Student: The target is a cystatin domain-containing protein from Kalanchoe fedtschenkoi. The site spans a face of its beta sheet and neighbouring loops, and the binder is a nanobody.

Target sequence: MNFKAQFILFLSLFARYVSGYIQDEKLDLNDVPKWIRIKNLQDPHVLTIARFAISQFDMETGSKLRFINVVTGYRQIIEGMNYRLIIRAEDCRAHTATNYEAFVYEQDAKQYKHLMYFRKALDDNSQE

Starting nanobody: QVQLQESGGGLVQAGGSLRLSCAASGNIVGIFSAGWYRQAPGKERELVAGIVGFSRIDYADSVKGRFTISRDNAKNTVYLQMNSLKPEDTAVYYCAVLVYLRGSPFDHYLYWGQGTQVTVSS

Computed backbone of the complex, before any changes:
């Protein structure tokens, strides 16, 4: 739980409100942080995110996927971390390996992860 | 292609409640940010409530404590719970949703709903 970071942010906004108006800080729906390519796809934390995505998908759908590797991915720093990964996994019922697109949000201070999206990746004519 | 389906508007007496919904469908991987705007006749469109990421939430002063924005990521849907409604809340309400598209991490766009009328009678 990133309670202290959330509490500090709240106090910062409250202090600005009490001491005067926040004139240059407005919520902008288009303020999208950049996506950064993950260079080390063997990073233990990246593998943890990938395995979480598969485990969560299996639990939600009744599938049985076996993790093979992360093919490519991107991370985005927000208040926690967004991950977009292409994960290679074997469908244990079909005995075929295929690529899946996963989107995971993580707030590490709370050890919280949420699977936002998990589907078979687009075909070979899509980006890697 | 992304489409937004808005619902939940209508006529309500002062002190009442409404829940607006905005469901995004199409080639969507996820939602980054969403907001509800309103525009009354003769006034500029104003942000009523916005959410960026999971915890960056802001409300217009006039609705603070009465309105709550929320999102359901599994359904790609954004909600505005409007309580203790007042006649001055009467307006057309628009959802705006910034979505990530399948295939490319760099493709994103802010989509707007067509608007739903909220009328609060005294």
């Amino acid at each position: 739980m990133n309670f202290k970071a959330q509490f500090i942010l709240f106090l910062s906004l409250f202090a600005r409100y009490v001491s005067g108006y926040i004139q240059d800080e407005k919520l902008d729906l288009n303020d999208v942080p950049k996506w950064i390519r993950i260079k080390n796809l063997q990073d233990p934390h990246v593998l943890t995110i990938a395995r979480f995505a598969i485990s969560q998908f299996d639990m939600e759908t009744g599938s049985k996927l076996r993790f093979i590797n992360v093919v490519t991915g991107y991370r985005q720093i927000i208040e926690g971390m967004n991950y977009r990964l292409i994960i290679r996994a074997e469908d244990c019922r079909a005995h075929t390996a295929t690529n899946y697109e996963a989107f995971v949000y993580e707030q590490d201070a709370k050890q919280y992860k949420h699977l936002m999206y998990f589907r078979k990746a687009l075909d070979d004519n899509s980006q890697e | 292609q992304v489409q937004l389906q808005e619902s939940g508007g209508g006529l309500v007496q002062a002190g009442g409640s409404l829940r607006l919904s905005c469901a995004a469908s199409g080639n969507i991987v996820g939602i980054f940010s969403a907001g509800w705007y309103r525009q009354a006749p003769g006034k500029e469109r104003e942000l009523v409530a916005g959410i960026v990421g999971f915890s960056r939430i802001d409300y217009a002063d006039s609705v603070k404590g009465r309105f709550t924005i929320s999102r359901d990521n599994a359904k790609n849907t954004v909600y505005l719970q409007m309580n203790s409604l007042k006649p001055e809340d009467t307006a057309v309400y628009y959802c705006a949703v910034l979505v990530y598209l399948r295939g490319s991490p760099f493709d994103h766009y802010l989509y707007w709903g067509q608007g739903t009328q909220v009328t609060v009678s005294s």

How should I read the results?

Tutor: Every verdict on binding comes from a prediction about the interface, so structures and outcomes alike are computed, not measured. Numbering runs sequentially along each chain, with no antibody scheme. Edited residues belong to the binder, and the residues they touch belong to the target.

Student: In CDR3, Tyr100 lies against the target's Val32, Trp35 and Phe103 and hydrogen-bonds to Gln76. What does Y100L do?

Tutor: Predicted affinity is far lower, and the parent stays. This candidate cannot be placed reliably on the target, so we can only infer that leucine lacks the ring and hydroxyl that the spot needs.

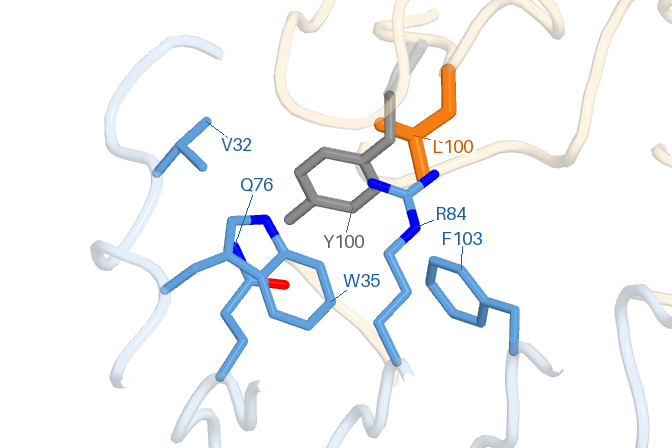
Y100L, with the old side chain gray, the new one orange, and target Val32, Trp35, Gln76 and Phe103 blue. Each close-up shows one of several predicted models, with close polar atoms joined by dashes; the discussion ignores those that don't recur across predictions.

Student: Asp58 in CDR2 rests on target Leu27. What about D58K?

Tutor: Computed binding goes up, making this the parent. Lysine keeps Leu27, reaches Gln23 and Glu25, and hydrogen-bonds to the Glu25 backbone. A long, positive side chain probably suits this acidic loop better than a short, negative one.

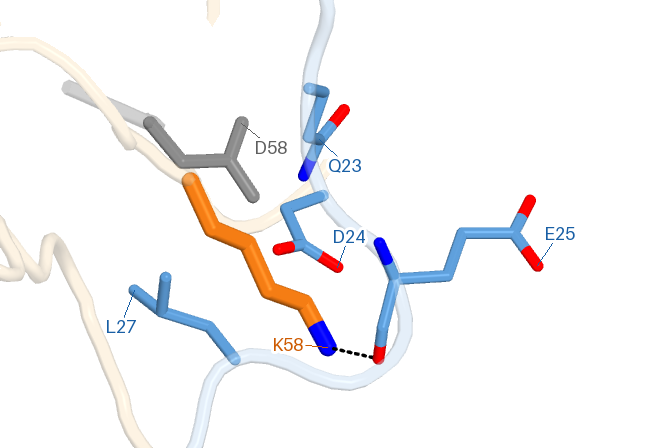
D58K beside target Gln23, Asp24, Glu25 and Leu27.

Student: Next door, binder Tyr59 makes a backbone hydrogen bond with Gln23. And Y59G?

Tutor: It underperforms badly in silico and is dropped. Glycine holds no lasting contact, and binder Ser33 and Val52 stop packing against Leu29. Its flexibility may loosen the strand supporting CDR2.

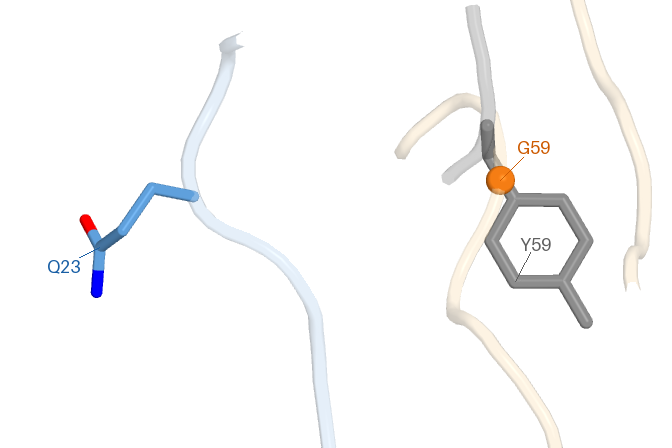
Y59G near target Gln23.

Student: Phe32 in CDR1 touches Asp31, Val32, Pro33 and Ile78. How does F32W fare?

Tutor: Predicted affinity is about the same, so phenylalanine stays. Tryptophan keeps those partners and bonds to the Asp31 backbone, but CDR2 loses backbone hydrogen bonds to Glu79, perhaps cancelling the gain.

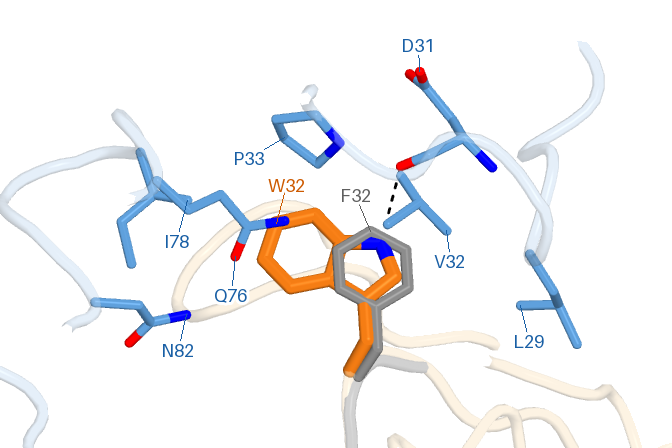
F32W among target Asp31, Val32, Pro33 and Ile78.

Student: Phe54 in CDR2 meets Tyr105, and its backbone bonds to Glu79. What happens with F54Y?

Tutor: This candidate outperforms the parent in silico and replaces it. Tyrosine preserves those contacts, leans on Ile78 and Glu79, and hydrogen-bonds to Asn82. The hydroxyl seems to find a polar partner at no cost to ring packing.

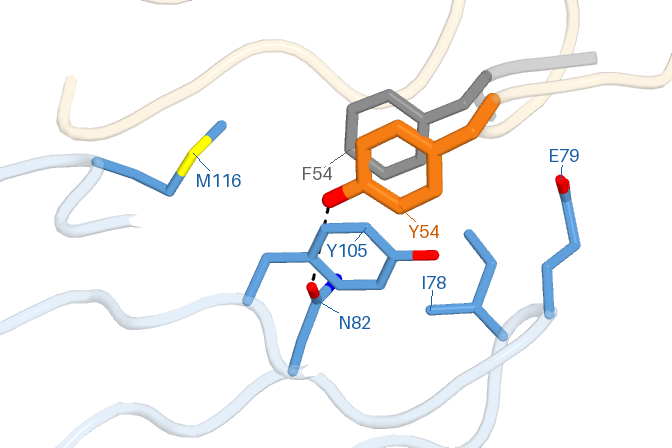
F54Y with target Ile78, Glu79, Asn82 and Tyr105.

Student: Ile57, also in CDR2, only grazes Ile22, Gln23 and Asp24. What of I57Y?

Tutor: Computed binding holds level, and the edit is not kept. A hydrogen bond forms between its backbone and that of Asp24, but the ring apparently adds little.

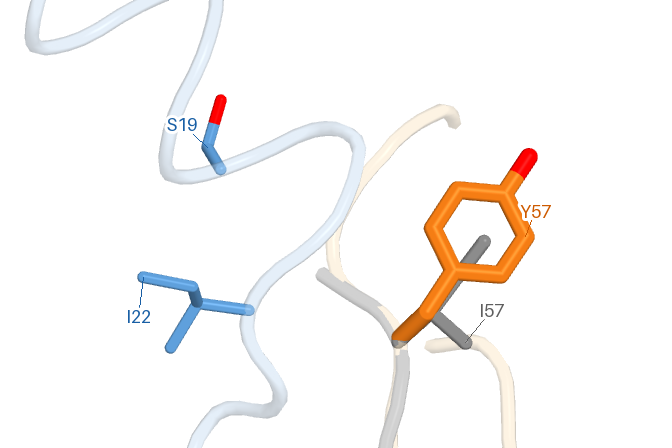
I57Y near target Ser19 and Ile22.

Student: In CDR3, Phe106 sits against Trp35 and Tyr74. What does F106P give?

Tutor: Higher predicted affinity, and a new parent. Proline touches both aromatics plus Arg84. Binder Gly103 takes over from Ser104 in making a backbone bond to Arg84, Ser104 meets target Ile86, and binder Pro105 lets go of Trp35. Proline's rigidity may settle the loop into a better-fitting shape.

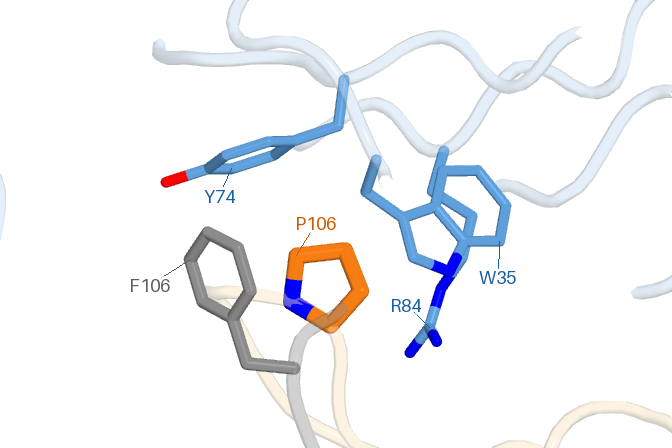
F106P beside target Trp35, Tyr74 and Arg84.

Student: Ile51 in CDR2 hardly reaches Leu27 and Leu29. How about I51T?

Tutor: It is predicted to be harmless, without displacing the parent. Threonine is equally peripheral, which probably explains the indifference.

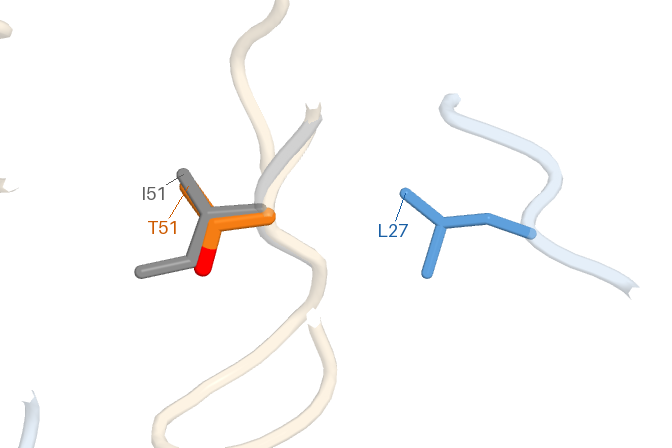
I51T near target Leu27, with the old binder overlaid on the new pose.

Student: Val29 in CDR1 contacts Phe103 and Tyr117. What follows from V29Y?

Tutor: Computed binding goes down, so valine remains. Tyrosine adds hydrogen bonds to Arg84 and Glu101, while the backbones of binder Leu101 and Gly103 lose theirs to those respective residues. It may compete with CDR3 for the same partners.

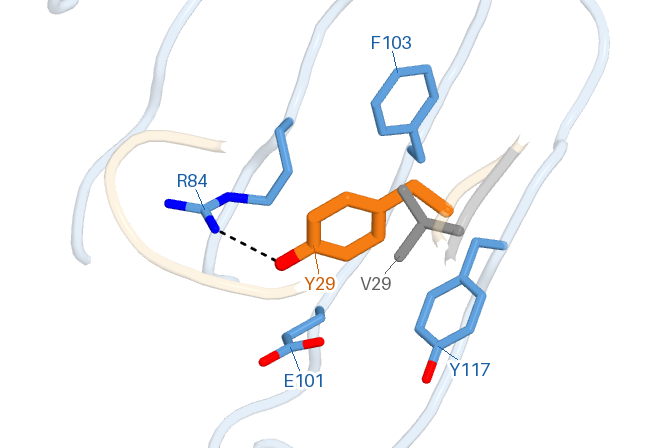
V29Y with target Arg84, Glu101, Phe103 and Tyr117.

Student: Binder Tyr100 now touches Trp35 and Phe103, still bonding to Gln76. And Y100V?

Tutor: That candidate is much less likely to bind, by the model, and is discarded. Valine merely brushes Arg84, and binder Phe32 and Leu98 lose Asp31 and Val32, respectively. As with leucine, a smaller aliphatic group seems unable to span this aromatic and polar patch.

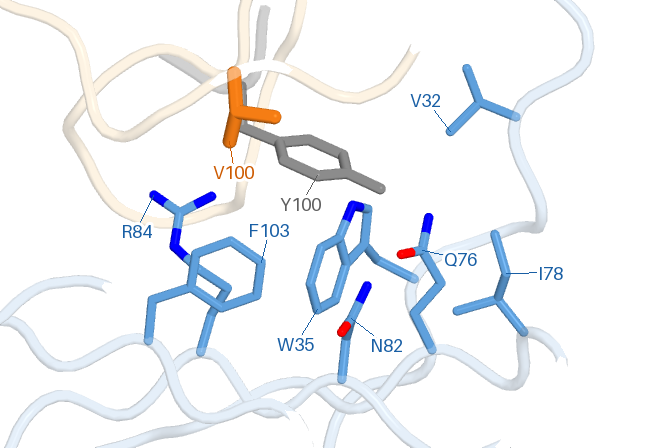
Y100V among target Trp35, Gln76, Arg84 and Phe103.

Student: Leu110, late in CDR3, skims Leu29 and Asn30. What does L110Y change?

Tutor: Predicted affinity hardly moves, and the parent stands. Tyrosine only skims Asn30. Contacts shuffle elsewhere, but this position appears too marginal to matter much.

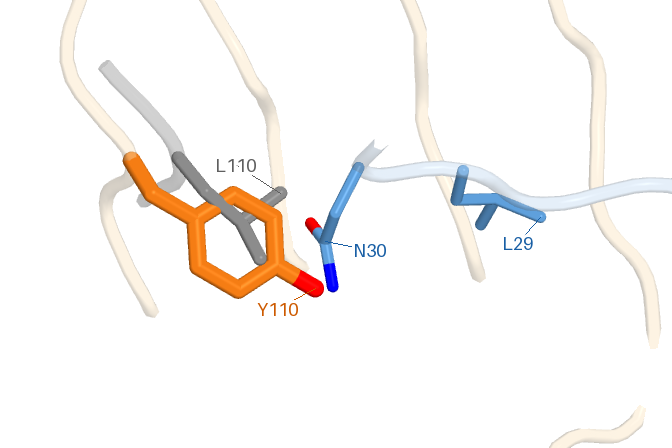
L110Y near target Leu29 and Asn30.

Student: Ile28 in CDR1 has just a glancing contact with Tyr117. What about I28S?

Tutor: It is predicted to be harmful and is left out. Serine has the same faint contact, so the interface doesn't explain the loss.

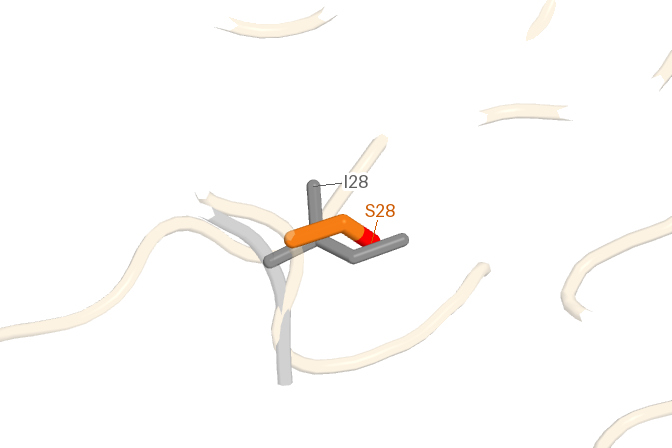
I28S, with no target residue close enough to draw.

Student: Ser33 in CDR1 nestles against Leu29 and bonds to its backbone. How does S33R do?

Tutor: Computed binding goes down sharply, so serine stays. Arginine still touches Leu29 but bonds instead to the backbones of Asp28 and Asp31, while binder Phe32, Val52 and Tyr54 lose some packing. Its bulk probably disturbs a close fit.

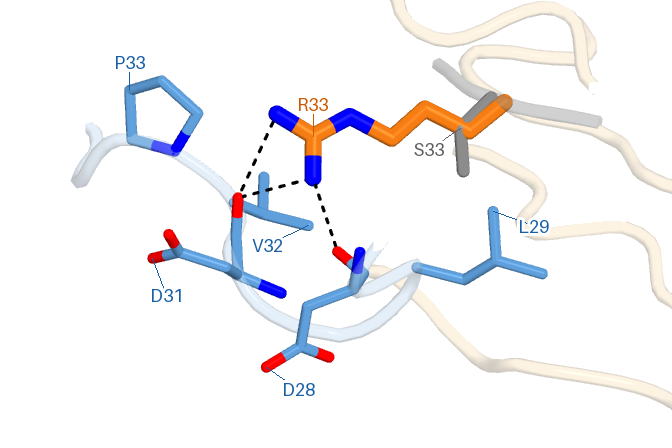
S33R beside target Asp28, Leu29 and Asp31.

Student: Gly50 in CDR2 scarcely meets Leu27. And G50A?

Tutor: It ties with the parent in silico and is not adopted. Alanine lightly brushes Leu27 and Leu29, suggesting room for a methyl group but little reward.

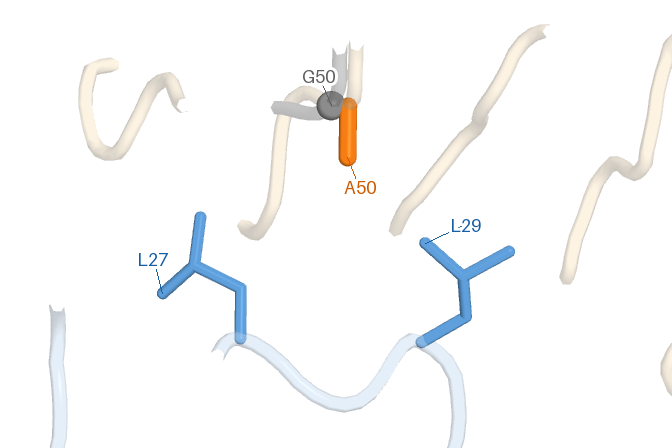
G50A near target Leu27 and Leu29.

Student: Ala96, at the base of CDR3, just reaches Leu29. What comes of A96Y?

Tutor: Predicted affinity is lower, and alanine is retained. Tyrosine presses on Leu29, as do binder Leu98 and Leu110, but binder Ser33 loses its packing and hydrogen bond there. The new hydrophobic contacts seem a poor trade.

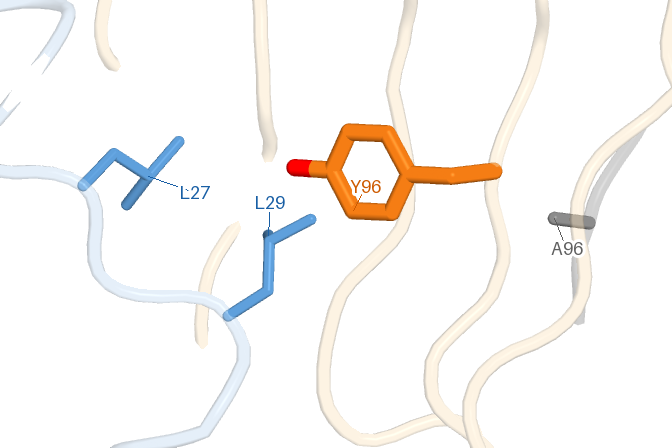
A96Y with target Leu27 and Leu29.

Student: Leu98 in CDR3 lies against Asn30 and Val32. What does L98A do?

Tutor: Computed binding is essentially unchanged, and so the parent carries on. Alanine makes little contact, but binder Leu110 picks up Asn30 and Tyr100 settles against target Gln76, which may compensate.

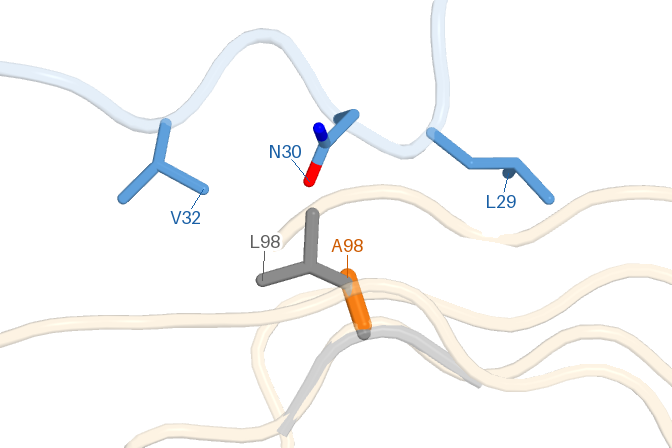
L98A near target Leu29, Asn30 and Val32.

Student: Binder Pro106 touches Trp35, Tyr74 and Arg84. How about P106G?

Tutor: It underperforms in silico and is set aside. Glycine keeps no stable contact, and binder Ser104 loses Ile86. The loop probably misses both proline's packing surface and its stiffness.

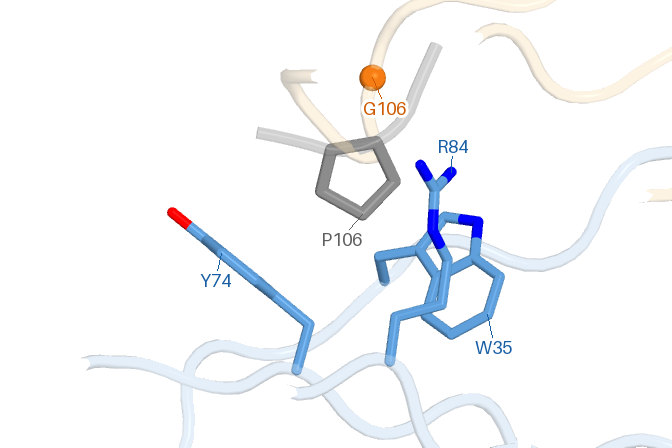
P106G beside target Trp35, Tyr74 and Arg84.

Student: And P106E, starting from those same proline contacts?

Tutor: By the model, it is less likely to bind than the parent, which stays. Glutamate only grazes Trp35. Binder Pro105 returns to Trp35, and Ser104 again loses target Ile86. A flexible, charged side chain seems ill suited to this largely aromatic patch, even with target Arg84 nearby.

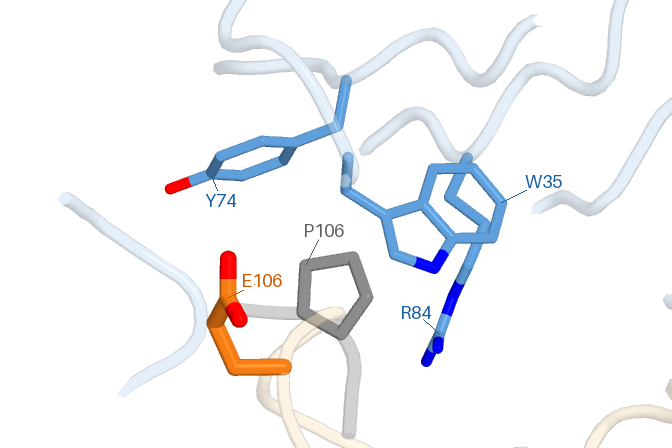
P106E beside target Trp35, Tyr74 and Arg84.

Student: Which design is best overall?

Tutor: D58K+F54Y+F106P, with a confidently modelled interface and far higher predicted affinity than the start.

Final sequence: QVQLQESGGGLVQAGGSLRLSCAASGNIVGIFSAGWYRQAPGKERELVAGIVGYSRIKYADSVKGRFTISRDNAKNTVYLQMNSLKPEDTAVYYCAVLVYLRGSPPDHYLYWGQGTQVTVSS

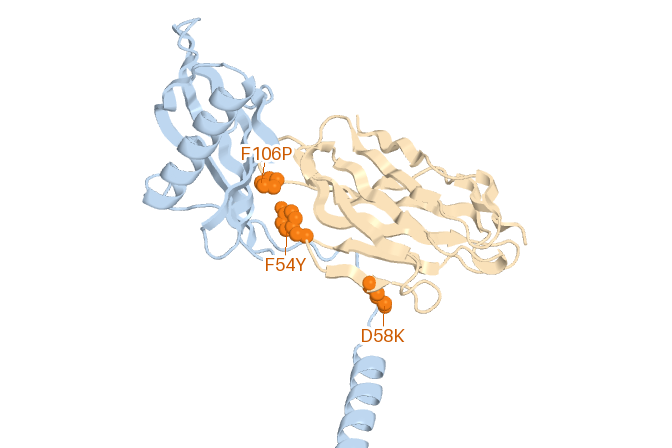
The final complex, with the target pale blue, the binder pale orange, and the side chains changed by D58K+F54Y+F106P as orange spheres.

Student: So what does this target want from a binder?

Tutor: In CDR3, the predictions favor tyrosine at 100, spanning target Trp35, Gln76 and Phe103, and proline at 106, against Trp35, Tyr74 and Arg84. In CDR2, they favor lysine at 58 beside the acidic loop, and tyrosine at 54 to reach target Asn82. In CDR1, they favor compact residues at two spots: serine at 33 against target Leu29, and valine at 29 against Phe103 and Tyr117.

They argue against aliphatic replacements at binder position 100, glycine at 59 or 106, glutamate at 106 and serine at 28. They also disfavor bulk at 29, 33 and 96, where new contacts come at the expense of existing ones.